Engineer: The site on this Abi family protein from Sutterella is a largely helical surface where leucines and aromatic rings lie among charged side chains. How does a binder cover the greasy parts without stranding those charges away from water? We begin with an 84-residue minibinder.

Target sequence: MNSAVPYSKPWLSYADQITLLQSRGLIITDHALAIEHLERIGYYRLSGYLYPFRTTVKTQTNKIEVRDQFKLGTSFGDIAALYVFDKSLRLLLMDALERIEVALRAKFAYLLGKYDPLGYLLTKPSFS

Starting binder: MSKKEKFLKVLEESAKMIKKGELNEENVISGKAYLLQGFSEEELEALKELIKEGMEKFKDTEFYDFFEELYKEVEKILEEKKKR

Computed backbone of the complex, before any changes:
């Protein structure tokens, strides 16, 4: 059986993922914590939070190229903080938007019941 | 703890870590600004209001400037999206 896997993107252990990130200039001071994050989140998902911290260079043709190297002083902490911010924000916005929708529906039902008393009894509108 | 309180605590912890030198402020602001480009105008309007609550909560603290800078970044992104 001919295997092409050895020359493609092979599976990396969490320790190997840390080594790769460090080779690109990422500061990792607490390896155990970094491994915990990689296990819980996954490298692919976390990689989306690496991009804003990669260095850019201007070529001789004035094009901007994004390099695999991290900007000087970038830490795993910076990446983790960005992930936690994004996750916390998205959860909050989902909850806030749902609460606004429910409140508007309740107020609309109350106003309809006020102007059509028999109708509001049939729908059992919320008066919260 | 409510989700709003958890979110504001996340921002407060970022501000604390910047003060301690454990996070780079430029990286924190620019990283967040990058992510926020992917949010809708409605989501960004909601976020702007949440940050304003944080600015009021932390008005007399060393963390106010961090919240104010983030607020300005959200406003800038919103204005750019509205021009499209």
């Amino acid at each position: 059986m001919n295997s092409a896997v050895p020359y493609s993107k092979p599976w990396l252990s969490y320790a190997d993922q840390i080594t790769l990130l460090q080779s690109r200039g990422l500061i990792i001071t607490d390896h155990a914590l970094a491994i915990e994050h990689l296990e819980r989140i996954g490298y692919y998902r976390l990689s989306g939070y690496l991009y804003p911290f990669r260095t850019t260079v201007k070529t001789q043709t004035n094009k901007i190229e994004v390099r695999d190297q991290f900007k000087l002083g970038t830490s795993f902490g910076d990446i983790a903080a960005l992930y936690v911010f994004d996750k916390s924000l998205r959860l909050l916005l989902m909850d806030a938007l749902e609460r606004i929708e429910v409140a508007l529906r309740a107020k609309f039902a109350y106003l309809l019941g006020k102007y059509d008393p028999l109708g509001y009894l049939l729908t059992k509108p919320s008066f919260s | 703890m409510s989700k709003k309180e958890k979110f504001l605590k996340v921002l407060e912890e970022s501000a604390k870590m910047i003060k301690k030198g454990e996070l780079n402020e430029e990286n924190v602001i620019s990283g967040k600004a990058y992510l926020l480009q992917g949010f809708s105008e409605e989501e960004l309007e909601a976020l702007k209001e949440l940050i304003k609550e944080g600015m009021e909560k932390f008005k007399d603290t060393e963390f106010y400037d961090f919240f104010e800078e983030l607020y300005k970044e959200v406003e800038k992104i919103l204005e750019e999206k509205k021009k499209r």

Analyst: All that I say about binding is deduced from predicted structures, with no measurement behind it. Each candidate is compared with the template, meaning the best design so far.

Engineer: What does E42K do in the binder's third helix?

Analyst: Computed binding stays about level, so the template is unchanged. Neither Glu42 nor Lys42 keeps a steady contact with the target, which probably explains why reversing the charge matters so little.

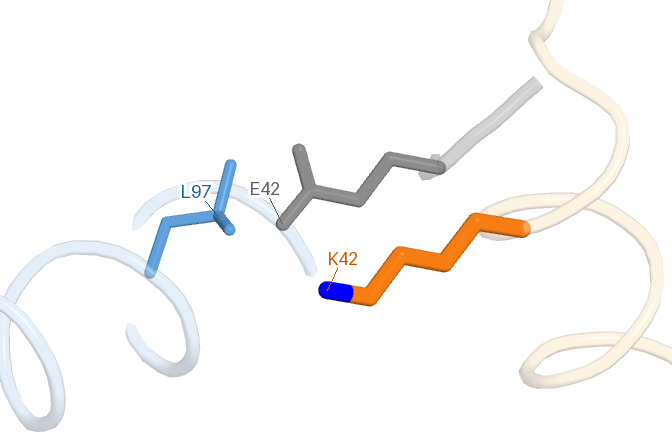
E42K near target Leu97, with the old side chain in gray, the new one in orange and target residues in blue. Only one of the repeated predictions is pictured each time, with dashes for its possible hydrogen bonds; the description keeps to bonds found in a majority of the models.

Engineer: What about K3R/N27R, in the first and second helices?

Analyst: The calculation favors the pair, and this becomes the template. Binder Lys3 lay against target Leu92 and Asp95; Arg3 rests on Leu91 and Leu92 and hydrogen-bonds to the Leu91 backbone. Binder Asn27 touched target Phe53 and hydrogen-bonded to Asp78. Arg27 keeps Phe53, forms a salt bridge with Asp78, and reaches the loop to touch Thr74 and hydrogen-bond to the Gly73 backbone. Binder Leu23 meanwhile loses target Gly77 and Ala81.

Arginine's long stem and hydrogen-bonding tip plausibly suit such mixed surfaces, but this candidate cannot divide the credit between the substitutions.

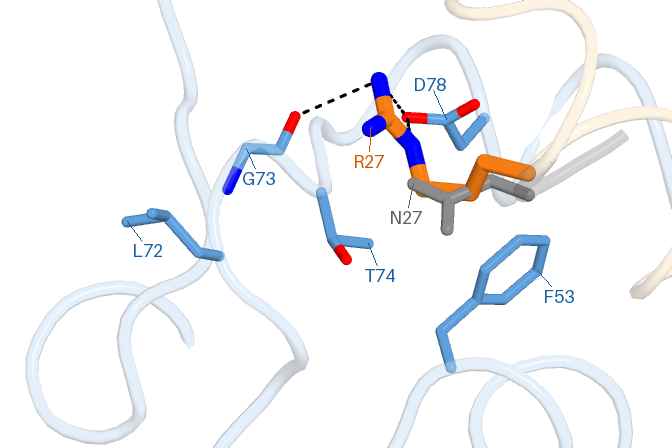
N27R with target Phe53, Leu72, Gly73, Thr74 and Asp78.

Engineer: How does V10T fare in the first helix?

Analyst: It makes no real difference to computed binding and is not kept. Binder Val10 touches target Val84 and Phe85, while the similarly shaped but more polar threonine touches only Val84. A backbone hydrogen bond also appears between binder Phe7 and target Ser88. The lost contact may be minor, or the new bond may offset it.

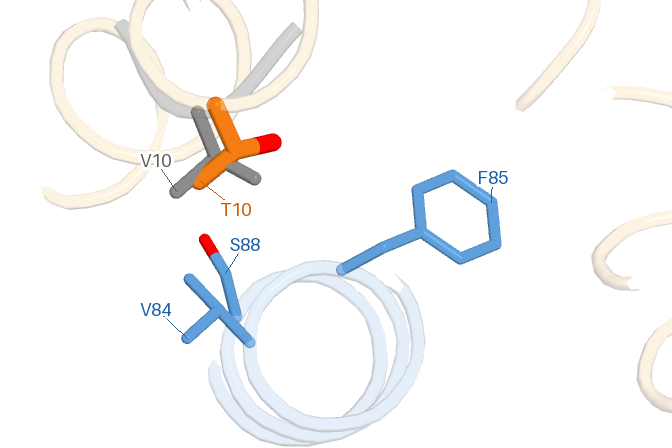
V10T with target Val84, Phe85 and Ser88.

Engineer: And G31A, adding a methyl group to the second helix?

Analyst: Computed binding goes down sharply. Binder Gly31 only grazes target Pro52, Phe53 and Leu82, whereas alanine sits against them, and binder Arg27 loses its packing against target Asp78. The methyl might shift the fit in this template, but the contacts do not clearly account for so large a drop.

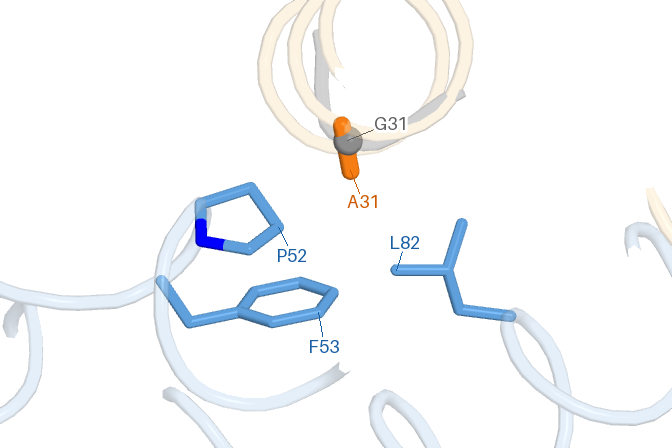
G31A with target Pro52, Phe53 and Leu82.

Engineer: What happens with F7S in the first helix?

Analyst: It is strongly disfavored by the calculation. Binder Phe7 spreads across target Phe85, Ser88, Leu89 and Leu92, and with serine the binder cannot be placed reliably. A small hydroxyl side chain presumably leaves that mostly hydrophobic patch uncovered.

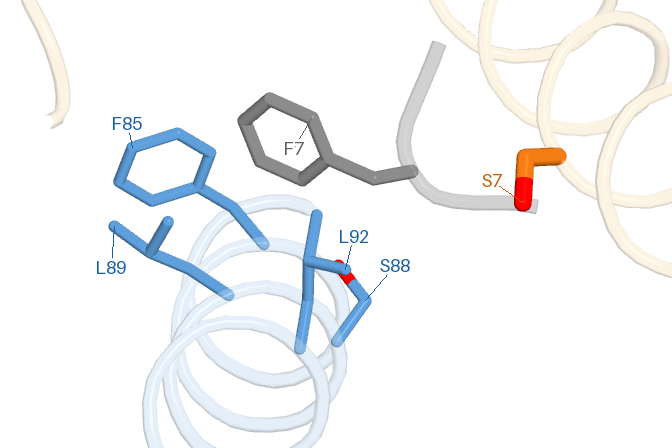
F7S laid onto the earlier design's pose, with target Phe85, Ser88, Leu89 and Leu92.

Engineer: Suppose we take F7L/L23I, the second substitution being in a loop?

Analyst: Computed binding falls a long way. In the template, binder Phe7 covers that same patch and Leu23 touches target Asp78; the candidate has no dependable pose. Leucine may be too small to replace the ring, but isoleucine's branching could also disturb the loop, so neither can be blamed alone.

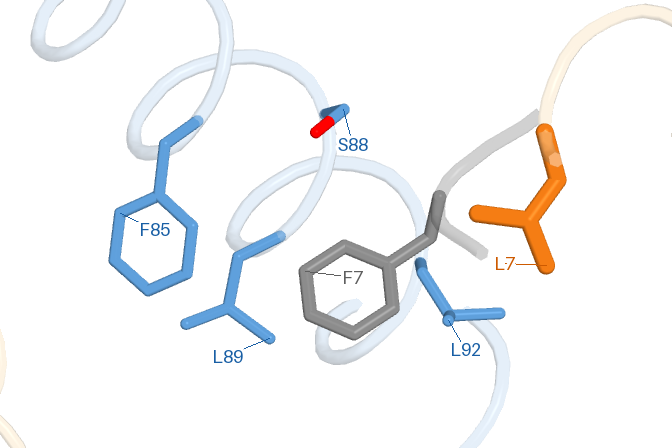
F7L laid onto the earlier design's pose, with target Phe85, Ser88, Leu89 and Leu92.

Engineer: Where does L50E, in the third helix, leave us?

Analyst: With the same template, because the calculation heavily disfavors it. Binder Glu50 still touches target Leu92, as Leu50 did, but puts a carboxylate against a greasy side chain, which is likely costly. Binder Arg3 also loses Leu92 and its hydrogen bond to the Leu91 backbone, gaining a salt bridge to target Asp95 that apparently does not compensate.

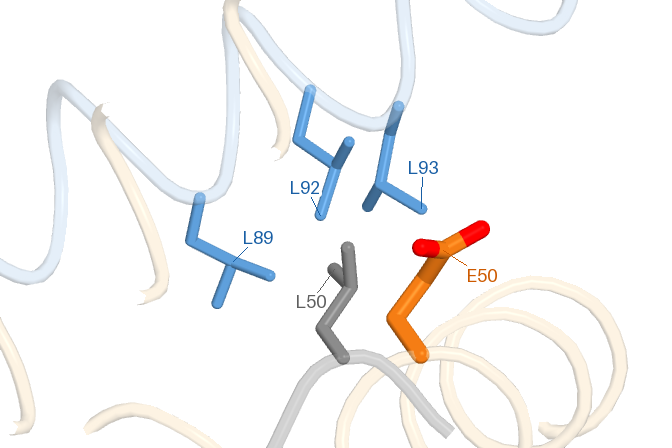
L50E with target Leu89, Leu92 and Leu93.

Engineer: What of F39L, in the loop after the second helix?

Analyst: The calculation shows no clear preference, so Phe39 stays. Its ring touches target Leu89, Arg90 and Leu93, while leucine reaches only Leu89. Elsewhere, binder Arg3 gains a salt bridge to target Asp95 and binder Leu35 meets target Phe85, which might balance the loss.

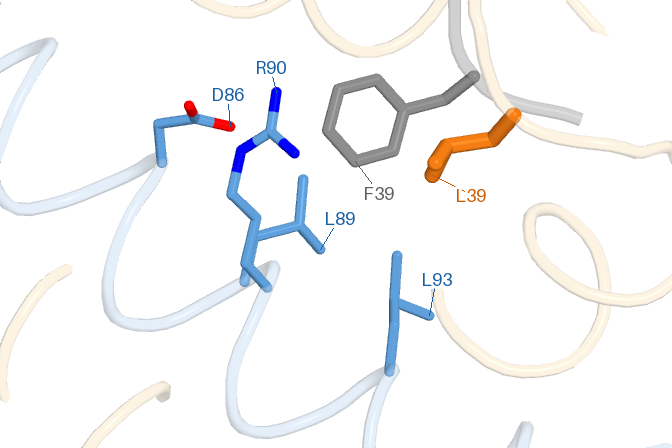
F39L with target Asp86, Leu89, Arg90 and Leu93.

Engineer: And F39K at the same position?

Analyst: Computed binding is essentially unchanged, and the template stands. Lysine gives up the ring's packing and merely brushes target Asp86, Leu89 and Arg90. Together with the leucine result, this suggests that binder Phe39 contributes less than its broad contact implies.

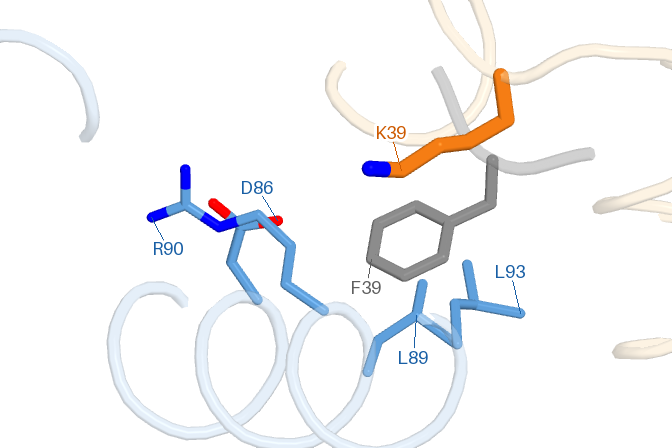
F39K with target Asp86, Leu89, Arg90 and Leu93.

Engineer: How does the calculation treat R27L?

Analyst: It disfavors it by a wide margin. Binder Leu27 still touches target Phe53 and Thr74 and adds Lys71, but it can form neither the Asp78 salt bridge nor the hydrogen bond to the Gly73 backbone. I infer that arginine's polar tip matters here and that nonpolar contact is no replacement.

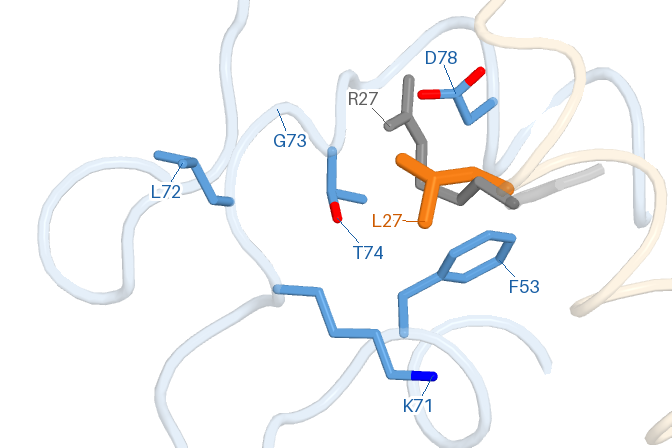
R27L with target Phe53, Lys71, Leu72, Gly73, Thr74 and Asp78.

Engineer: What comes of K32V/L35Y, both in the second helix?

Analyst: Computed binding goes down steeply. Binder Lys32 lay on target Phe85, and Leu35 fitted against Tyr49, Leu82 and Asp86; now the pose is too uncertain to read contacts from. Tyrosine may be too bulky for leucine's space, and valine is a poor helix former, but their effects cannot be separated.

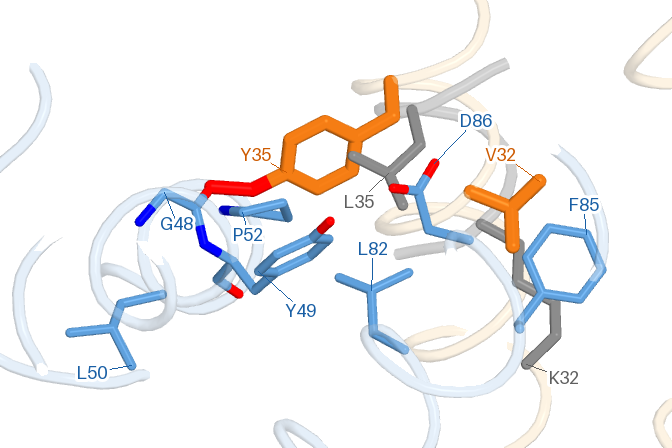
K32V/L35Y with target Tyr49, Pro52, Leu82, Phe85 and Asp86.

Engineer: And V28E/E43V, in the second and third helices?

Analyst: That pair is strongly disfavored by the calculation. Binder Val28 was just within reach of target Asp78, and Glu43 rested on target Leu93. The candidate has no trustworthy placement, so repulsion between Glu28 and Asp78 is only a guess, and Val43 could equally be responsible.

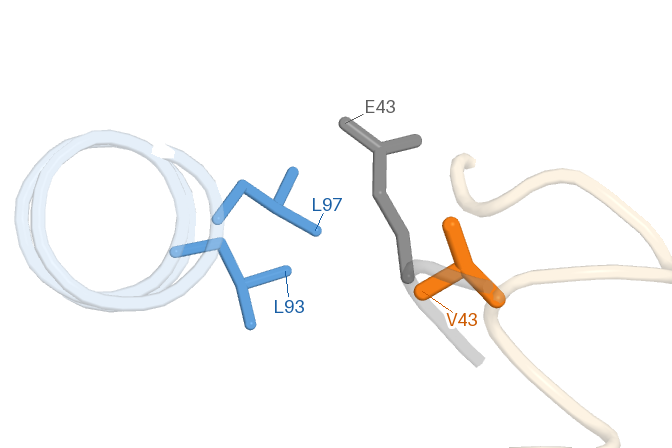
E43V laid onto the earlier design's pose, with target Leu93 and Leu97.

Engineer: What does V10D do, putting a charge in the first helix?

Analyst: Computed binding hardly moves, and valine stays. Binder Asp10 only skims target Val84, where valine lay against both Val84 and Phe85, and binder Arg3 slips off target Leu92. With threonine also tolerated, position 10 looks peripheral, perhaps exposed enough for a charge to remain in water.

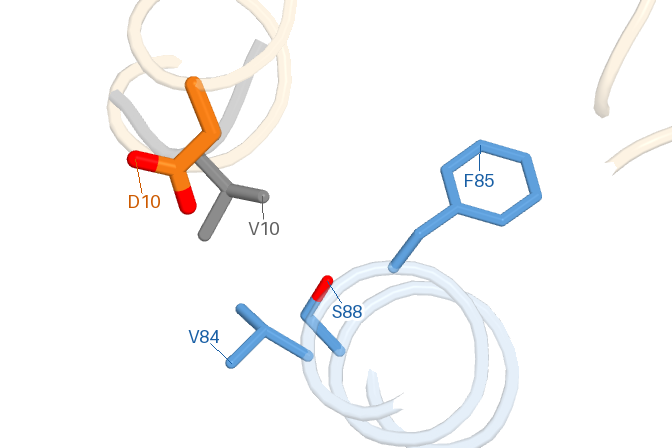
V10D with target Val84, Phe85 and Ser88.

Engineer: How about K32E/F39D?

Analyst: The calculation disfavors it severely. Binder Glu32 keeps lysine's contact with target Phe85 and adds Leu89 and Asp86, bringing two negative charges together. Binder Asp39 trades the ring's packing for a salt bridge to target Arg90. The interface also shifts: binder Leu11 and Leu36 leave target Phe85 and Arg27 leaves Thr74, while binder Leu23, Val28 and Leu35 pick up target Ala81, Phe85 and Pro52, respectively.

Since position 39 tolerated other substitutions, repulsion at 32 is the likelier cause, though aspartate at 39 is untested alone.

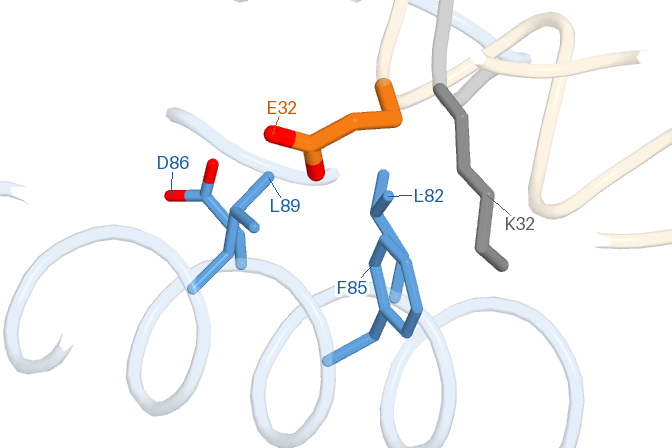
K32E with target Leu82, Phe85, Asp86 and Leu89.

Engineer: What is the verdict on R27T/E43Y?

Analyst: Computed binding drops far below the template's. No reliable pose emerges, so I cannot say what replaces binder Arg27's bonds to target Asp78 and Gly73, or Glu43's contact with target Leu93. Threonine is short and uncharged, so the loss fits what R27L showed, but tyrosine may contribute too.

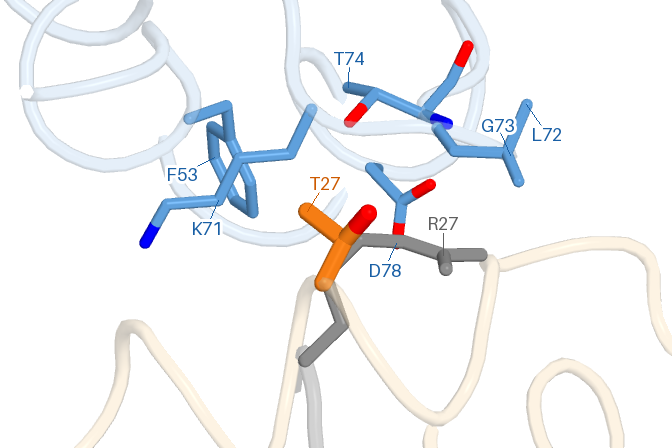
R27T laid onto the earlier design's pose, with target Phe53, Gly73, Thr74 and Asp78.

Engineer: And R3Q on its own?

Analyst: It is disfavored by the calculation. Binder Gln3 touches target Leu92 and Asp95, much as the original lysine did, and lacks arginine's packing and backbone hydrogen bond at Leu91. That suggests arginine's reach and guanidinium group are useful at this end of the site as well.

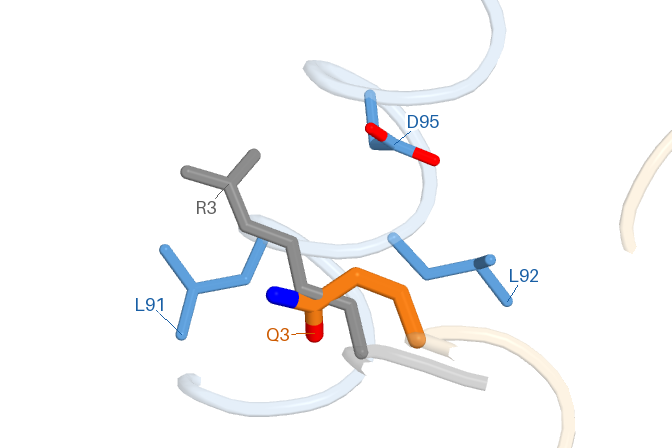
R3Q with target Leu91, Leu92 and Asp95.

Engineer: What does K32Q give?

Analyst: Computed binding goes up, and Gln32 joins Arg3 and Arg27 in the template. Glutamine lies on target Phe85 just as lysine did, and binder Val10 loses its contact with that ring, so the contacts do not explain the gain. Possibly a neutral amide is easier than a charge to hold beside the aromatic surface.

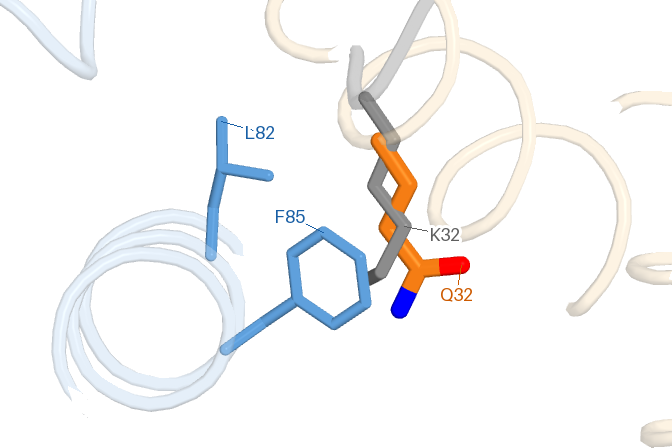
K32Q with target Leu82 and Phe85.

Engineer: How does G31A/R84Q fare on this template?

Analyst: Computed binding is about the same, and neither substitution is kept. Binder Ala31 again presses on target Pro52, Phe53 and Leu82, which glycine only grazes. Binder position 84, at the chain's end, has no lasting target contact as arginine or glutamine. The earlier penalty for alanine is absent, but both Gln32 and Gln84 are new since then, and the contacts do not reveal why. It does show that alanine can fit.

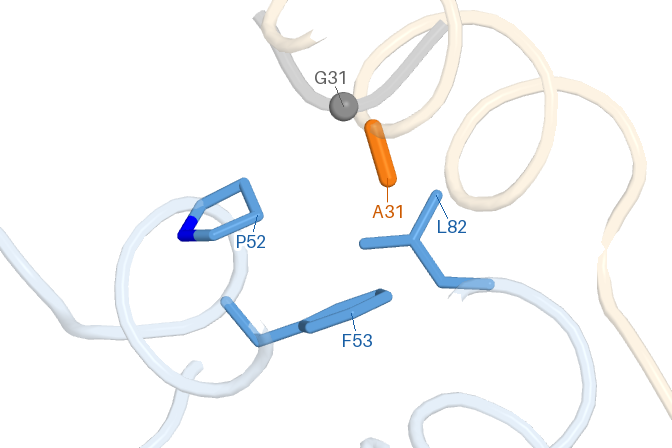
G31A with target Pro52, Phe53 and Leu82.

Engineer: And Q32I?

Analyst: Computed binding goes down, so glutamine stays. Binder Ile32 retains target Phe85 and adds Leu82, yet the extra hydrophobic contact brings no benefit. Its branched shape may suit this helix position less well than a flexible, polar side chain.

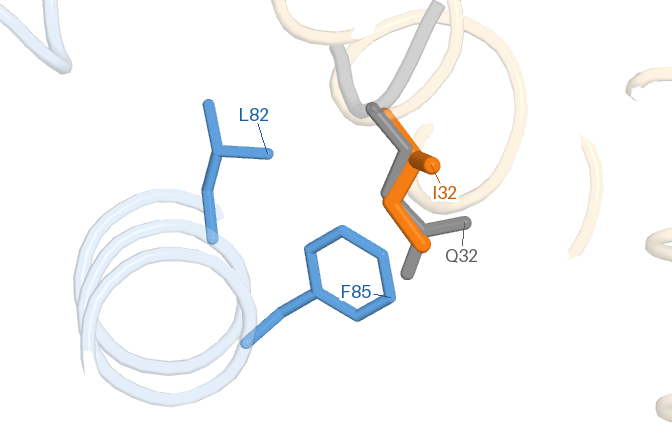
Q32I with target Leu82 and Phe85.

Engineer: Which design comes out best overall?

Analyst: The one carrying K3R/N27R/K32Q. The calculation favors it strongly over the start, and its interface is predicted with confidence.

Final binder: MSRKEKFLKVLEESAKMIKKGELNEERVISGQAYLLQGFSEEELEALKELIKEGMEKFKDTEFYDFFEELYKEVEKILEEKKKR

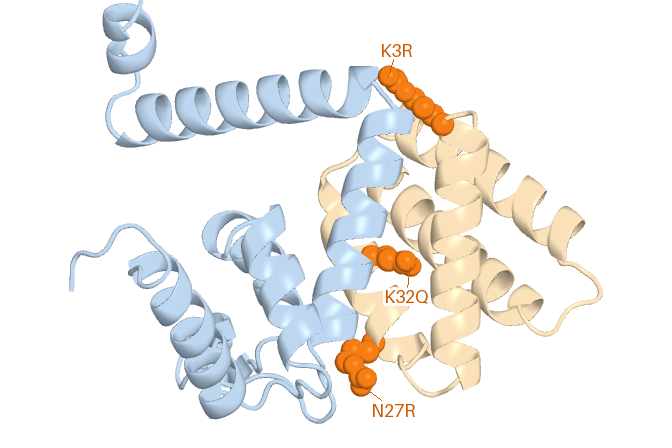
The whole final complex, with the target in pale blue, the binder in pale orange and the side chains that differ from the start as orange spheres.

Engineer: So what does this target want from a binder?

Analyst: The predictions favor a hydrophobic center with an arginine on either side. Binder Phe7 and Leu50 cover the patch around target Leu92, with the ring also reaching Phe85 and Leu89. Binder Leu11, Tyr34, Leu35, Leu36 and Leu47 extend the packing, though none is tested alone. Binder Arg3 bonds to the target's Leu91 backbone, and Arg27 to Asp78 and the Gly73 backbone. Beside target Phe85, neutral glutamine at binder position 32 is preferred to lysine or isoleucine.

Binder positions 10, 39 and 42 tolerate the single substitutions tried, while glycine is the safer choice at 31. The predictions argue against a small polar residue at 7, a carboxylate at 50, replacing either arginine and, less certainly, placing acids near target Asp78 or Asp86.